Side-chain replacements in a minibinder directed at xylan 1,4-beta-xylosidase

The target is a xylan 1,4-beta-xylosidase from Oscillospiraceae, or possibly one domain of it. Its site combines a stretch of beta strands with a short helix flanked by proline-rich loops.

Target sequence: MAKKGPSRFIEVFSQKTPGVTKVLVDTVTGVNYLFHFESEGYGAASGLTPLLNPDGSVVVTPPEMFLPPQ

Starting 88-residue minibinder: GELSLEEYQAEFRRLEPEARALIRRRLAAAPADSPRARRLRRFAEGVAWLRRMFPAGELSESDEETRRENARNMRRLMRQLLERIEAQ

Here is the predicted structure of the unmutated complex.
Amino acid sequence: MAKKGPSRFIEVFSQKTPGVTKVLVDTVTGVNYLFHFESEGYGAASGLTPLLNPDGSVVVTPPEMFLPPQ
Amino acid sequence: GELSLEEYQAEFRRLEPEARALIRRRLAAAPADSPRARRLRRFAEGVAWLRRMFPAGELSESDEETRRENARNMRRLMRQLLERIEAQ
């Protein structure tokens, strides 16, 4: 049987007030993403942006921590 | 089974200093500028990242189920990271 690898994009944090806000990690690059979704009336809006440190650099999680054990 | 929110938070608080101590100990034993030392420093960055994400979950205005899911994920990632450190 093929072993299951980790999903490339994982959700590591979510918040449901207001709307839905999530932090996703690309386990290959380590880049963190901030995702936000709101639905009002008949419409919906969403956005996705790299998550930034206070100095403006992109938040990067070391991708090595997501590799399967050897 | 399933833990309460507080139990997941307590597990994270217990595991985080354990991971930091193990990294420190393994780095002291690793050859300087070795691939092993570089991996351990990257894992230390991983611990720091998890520490930053953990307080965000505590401050969330989300319902308790969502907050418990966040805490479960943080504890799971910390445990996985500790396993990686132990393998070094």

Initially, binder helix 2 places W49 and M53 against the target's strands, while R42 forms a salt bridge with target E64. Binder helix 3 runs from target K16, past V12, to P68 and P69. All structures and effects on binding are computed, and none has been measured.

1. As a result of W49F+S60D+E61K+M74F, predicted affinity falls far below that of the starting design, which remains the current lead. Binder W49 originally lies among target V12, V25 and M65 and hydrogen-bonds to N32 and T61. Phenylalanine lacks the ring NH for such bonding, but the mutant cannot be placed reliably, and the other replacements may share responsibility.

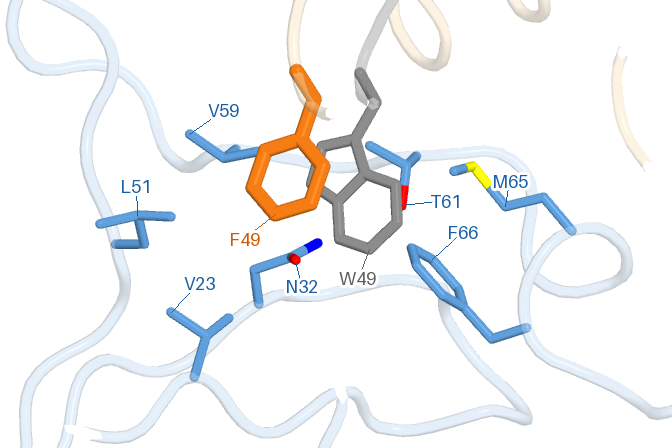
W49F near target N32, V59, T61 and M65, with the old side chain gray, the new one orange and target residues blue. These views use one predicted model apiece and draw its polar contacts as dashes; the text goes by what most predictions agree on, which may be fewer bonds.

2. Scoring T66Y+N73I suggests much poorer predicted binding. Binder Y66 rests on target S14 and K16 but loses threonine's hydrogen bond to K16. Binder I73 gains firmer contact with target V12, while binder A56 leaves target F13. The added nonpolar surface apparently fails to compensate for these losses.

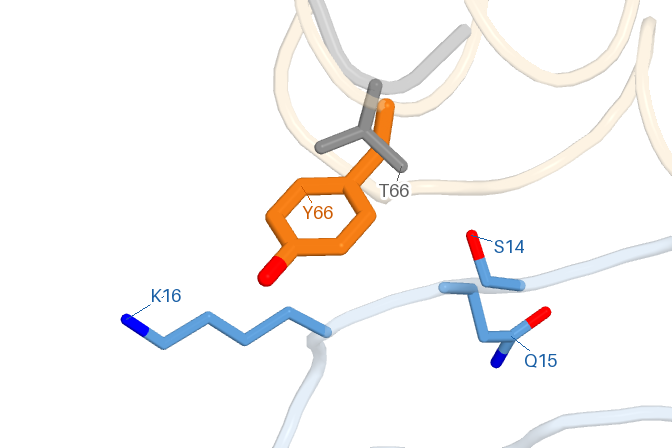
T66Y beside target S14, Q15 and K16.

3. Should the binder carry F43E+L50F+E61Q+R84A, its affinity is expected to fall sharply. No dependable complex emerges, so only the old contacts offer clues. F43E puts a negative charge where the binder meets target E64, inviting repulsion. R84A removes a side chain that lies along target P68 and P69 and bonds to the L67 backbone.

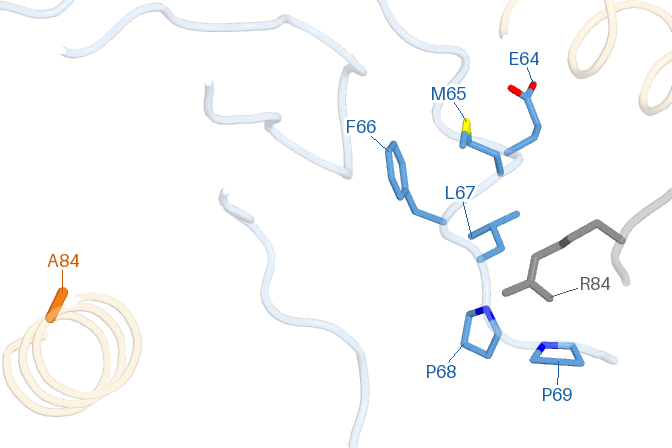
R84A, laid onto the earlier design's pose, near target L67, P68 and P69.

4. Against the target, the R42E+E45R+M53I+M78F mutant is predicted to perform far worse than the current lead. R42E replaces the salt bridge to target E64 with like charges, and both charge reversals loosen contact with target P62. Binder I53, shorter than methionine and branched, only grazes target F13 and loses V23. Binder position 78 makes no lasting contact in either form.

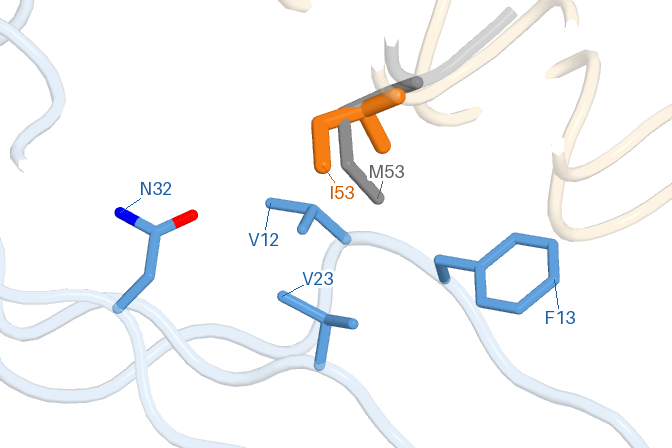
M53I with target V12, F13, V23 and N32.

5. Our model estimates that L27I+A48L+W49F+E83R greatly diminishes binding, and it leaves the mutant's placement uncertain. Of these binder positions, only 49 consistently touches the target in the current lead. Suspicion therefore falls on losing tryptophan's bonds to target N32 and T61, although indirect effects of the others remain possible.

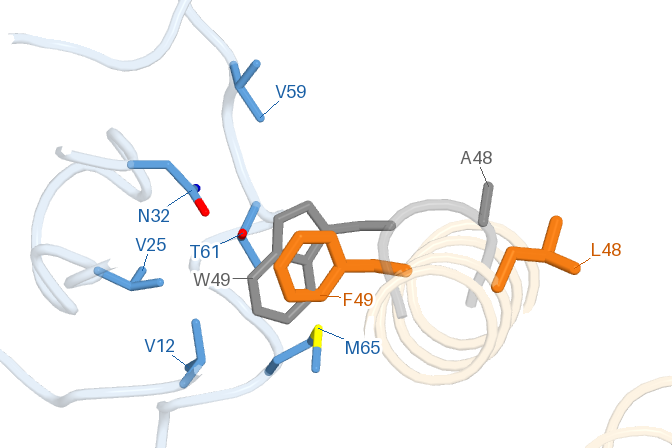
W49F and A48L near target V12, V25, N32 and T61.

6. As a result of R42Y+M53R, computed affinity decreases steeply. Tyrosine cannot keep the salt bridge to target E64, and arginine brings charge to the nonpolar patch of target F13 and V23. Either could be costly, but the modelled complex is too uncertain to distinguish them.

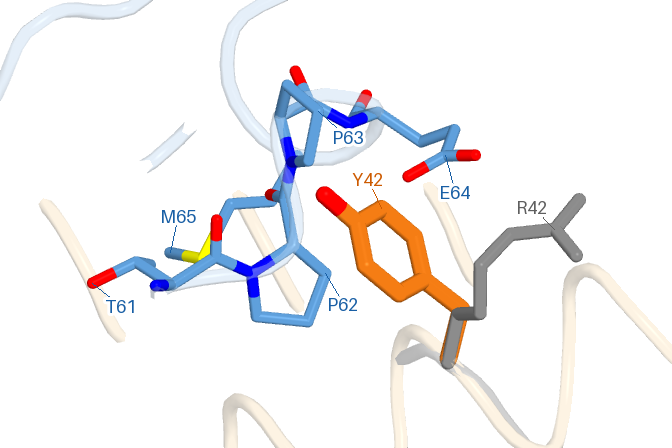
R42Y, laid onto the earlier design's pose, near target P62, P63 and E64.

7. Scoring R36E+W49F suggests far poorer predicted binding, again without a trustworthy placement. Binder R36 has no stable target contact, which strengthens the inference that phenylalanine is ill suited to the partly polar pocket around target N32 and T61. Even here, however, W49F is not tested alone.

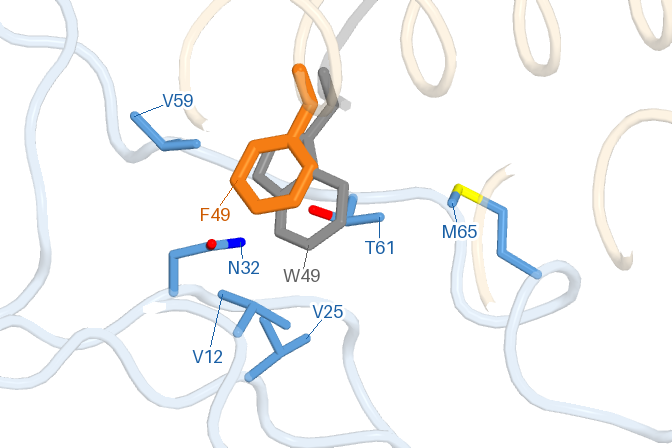
W49F among target V12, V25, N32, T61 and M65.

8. Should the binder carry N73R+R84W, its affinity is expected to rise, and this mutant becomes the current lead. Where binder N73 scarcely reaches target E11 and V12, arginine lies against both and forms a salt bridge with E11. Binder W84 retains contact with target P68 and P69, good partners for an aromatic ring, and bonds to the backbone of E64 as well as L67. Unchanged binder Q80 also gains bonds to the backbone of target M65 and L67. Some packing is lost elsewhere, and the credit cannot be divided between the replacements.

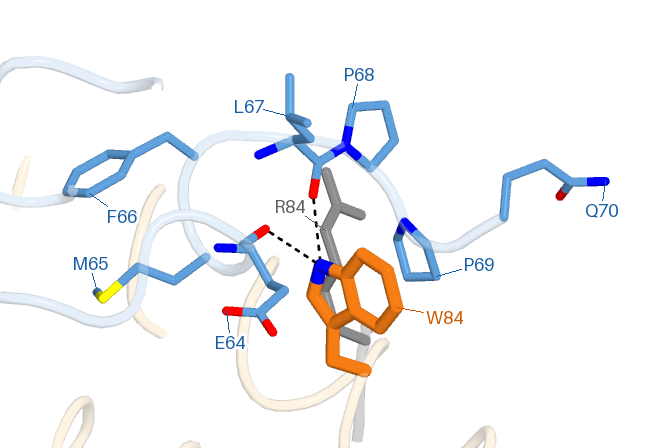
R84W beside target E64, L67, P68 and P69.

9. Against the target, the W49N+G57T+T66N+R73K mutant is modelled as worse than the current lead. Binder K73 preserves the salt bridge to target E11, N66 bonds to target S14, and T57 makes no lasting contact. The small binder N49 turns to target V59 and the V60 backbone, abandoning V12, N32, T61 and M65. This shift may explain the decline, together with the loss of binder Q80's backbone bonds.

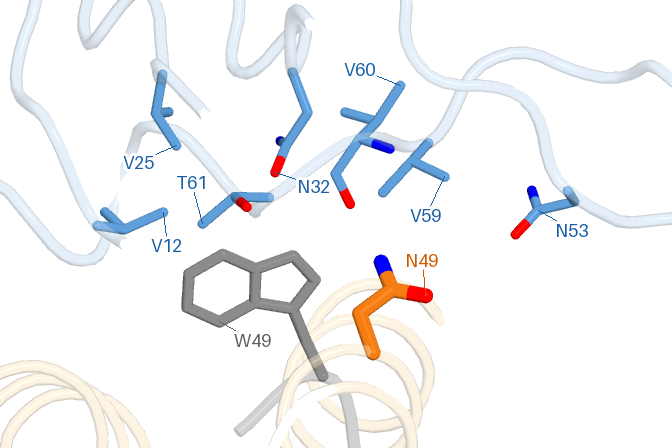
W49N near target N32, V59, V60 and T61.

10. Our model estimates that E61S+Q80D weakens binding severely. Binder S61 still touches target T17, so position 80 is the likelier cause. Unlike glutamine, charged aspartate cannot donate a side-chain hydrogen bond; it loses the backbone of target M65 and L67 and rests on P69. Binder W84 also disengages from target E64.

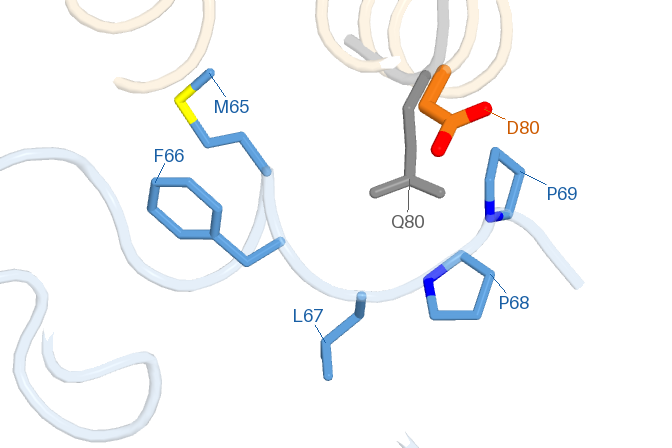
Q80D with target M65, L67, P68 and P69.

11. As a result of M53Y+N70M+R73N+Q80R, predicted affinity drops heavily, and no convincing bound arrangement is found. N70M removes the amide bonded to the target S14 backbone, and R73N removes the charge paired with target E11. Binder positions 53 and 80 both become bulkier. No single cause can be identified.

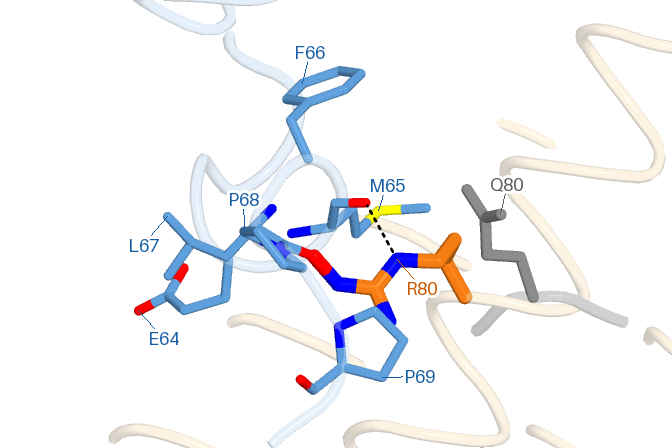
Q80R near target M65, F66, L67 and P68.

12. Scoring G57Y+Q80F points to much weaker computed binding. Both rings find partners: binder Y57 meets target F13, and binder F80 meets target F66, L67 and P68. Yet glutamine's bonds to the target backbone disappear, suggesting that packing alone is a poor substitute for them.

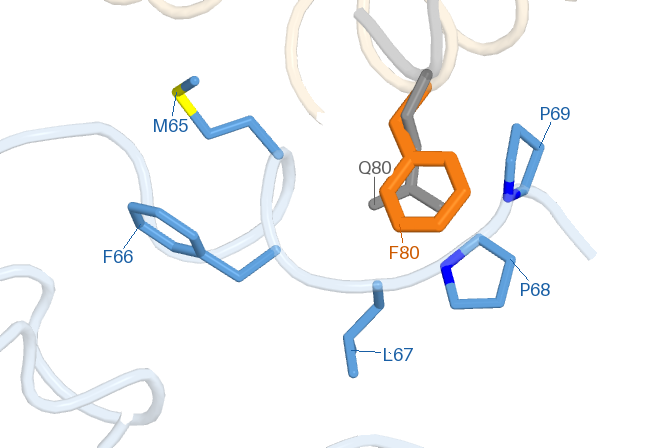
Q80F beside target F66, L67 and P68.

13. Should the binder carry L22A+W49H+M74L+Q80N, its predicted affinity rises, and all four replacements enter the current lead. Binder H49 keeps a hydrogen bond to target N32 and sits against V59 and T61, consistent with a preference for a ring that can hydrogen-bond. Binder N80 keeps an amide bonded to the target M65 backbone, though no longer to L67. Binder A22 has no stable contact and L74 only marginal ones, while binder F43 and L81 gain contact with target P62. Individual contributions remain unresolved.

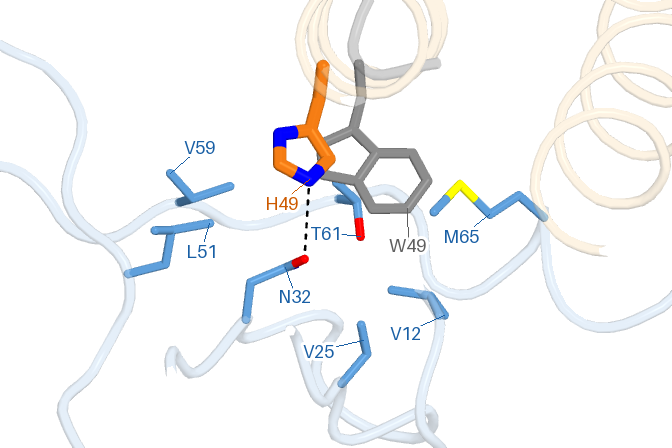
W49H among target N32, V59 and T61.

14. Against the target, the M53L+G57A mutant is predicted to perform on par with the current lead, and it is not retained. Binder L53 only brushes target V12, F13 and V23, which methionine contacts closely. The new methyl group of binder A57 reaches target F13, perhaps offsetting that loss.

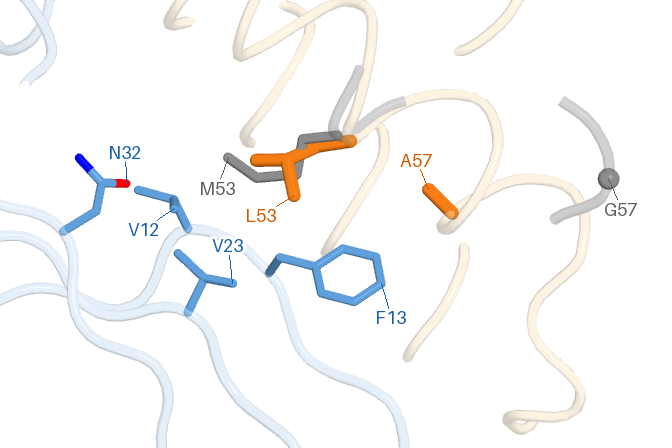
M53L and G57A with target V12, F13 and V23.

15. Our model estimates that M53L+P55I boosts binding, making this the current lead. Binder L53 now rests on target F13 without methionine's hold on V12 and V23, and binder I55 has no persistent contact. The contacts thus do not explain the gain. Since M53L also occurs in the preceding neutral mutant, removing proline may help by regularizing binder helix 2, but this is conjecture.

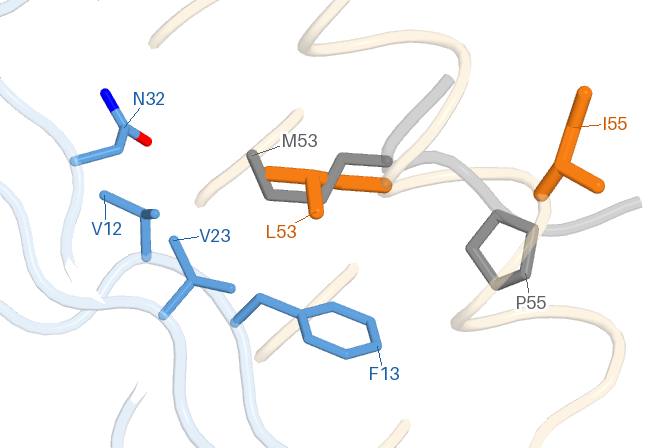
M53L and P55I with target V12, F13 and V23.

16. As a result of R42L+H49N, modelled affinity decreases, and the current lead stands. Binder L42 cannot form the salt bridge to target E64. Binder N49 still touches target T61 but loses V59 and the hydrogen bond to N32. Either loss could account for the result.

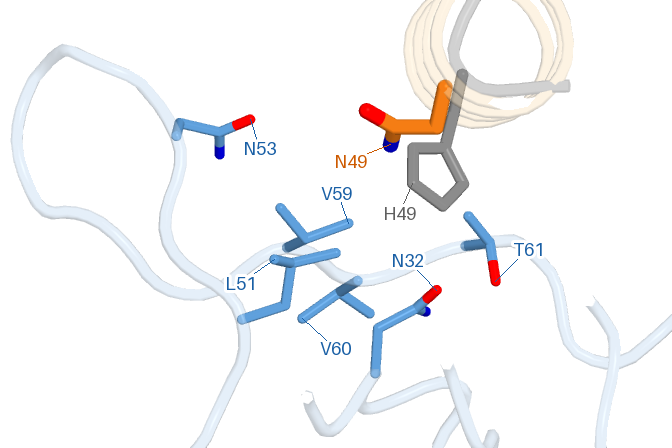
H49N near target N32, V59 and T61.

The best design overall is mutant 15, which carries L22A+W49H+M53L+P55I+N73R+M74L+Q80N+R84W. It is predicted to bind far better than the starting design, through a confidently modelled interface.

Final sequence: GELSLEEYQAEFRRLEPEARAAIRRRLAAAPADSPRARRLRRFAEGVAHLRRLFIAGELSESDEETRRENARRLRRLMRNLLEWIEAQ

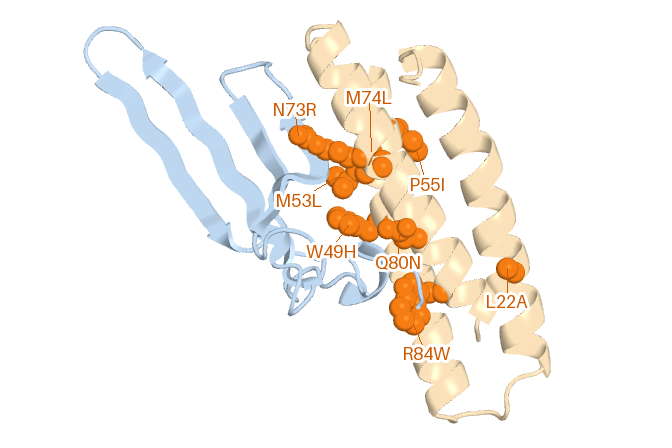
The whole final complex, with the target pale blue, the binder pale orange and side chains that differ from the start as orange spheres.

Although every replacement is judged in combination with others, the predictions favor a consistent pattern. On binder helix 2, position 49 suits a hydrogen-bonding ring, histidine or tryptophan, directed at target N32. Position 53 suits leucine or methionine against target F13, and position 42 an arginine opposite target E64. On binder helix 3, they favor a long, positive side chain at 73 for target E11, amides at 70 and 80 for the target backbone at S14 and M65, and tryptophan at 84 against target P68 and P69. Binder F43, L50, L77 and L81 supply nonpolar packing around the target's short helix, while the small, polar binder T66 bonds to target K16.

The predictions disfavor designs with phenylalanine or asparagine at binder position 49, acidic residues facing target E64, isoleucine, arginine or tyrosine at binder position 53, or aspartate, arginine or phenylalanine at binder position 80. Above all, they favor adding nonpolar contact while preserving the hydrogen bonds to target N32 and the exposed target backbone.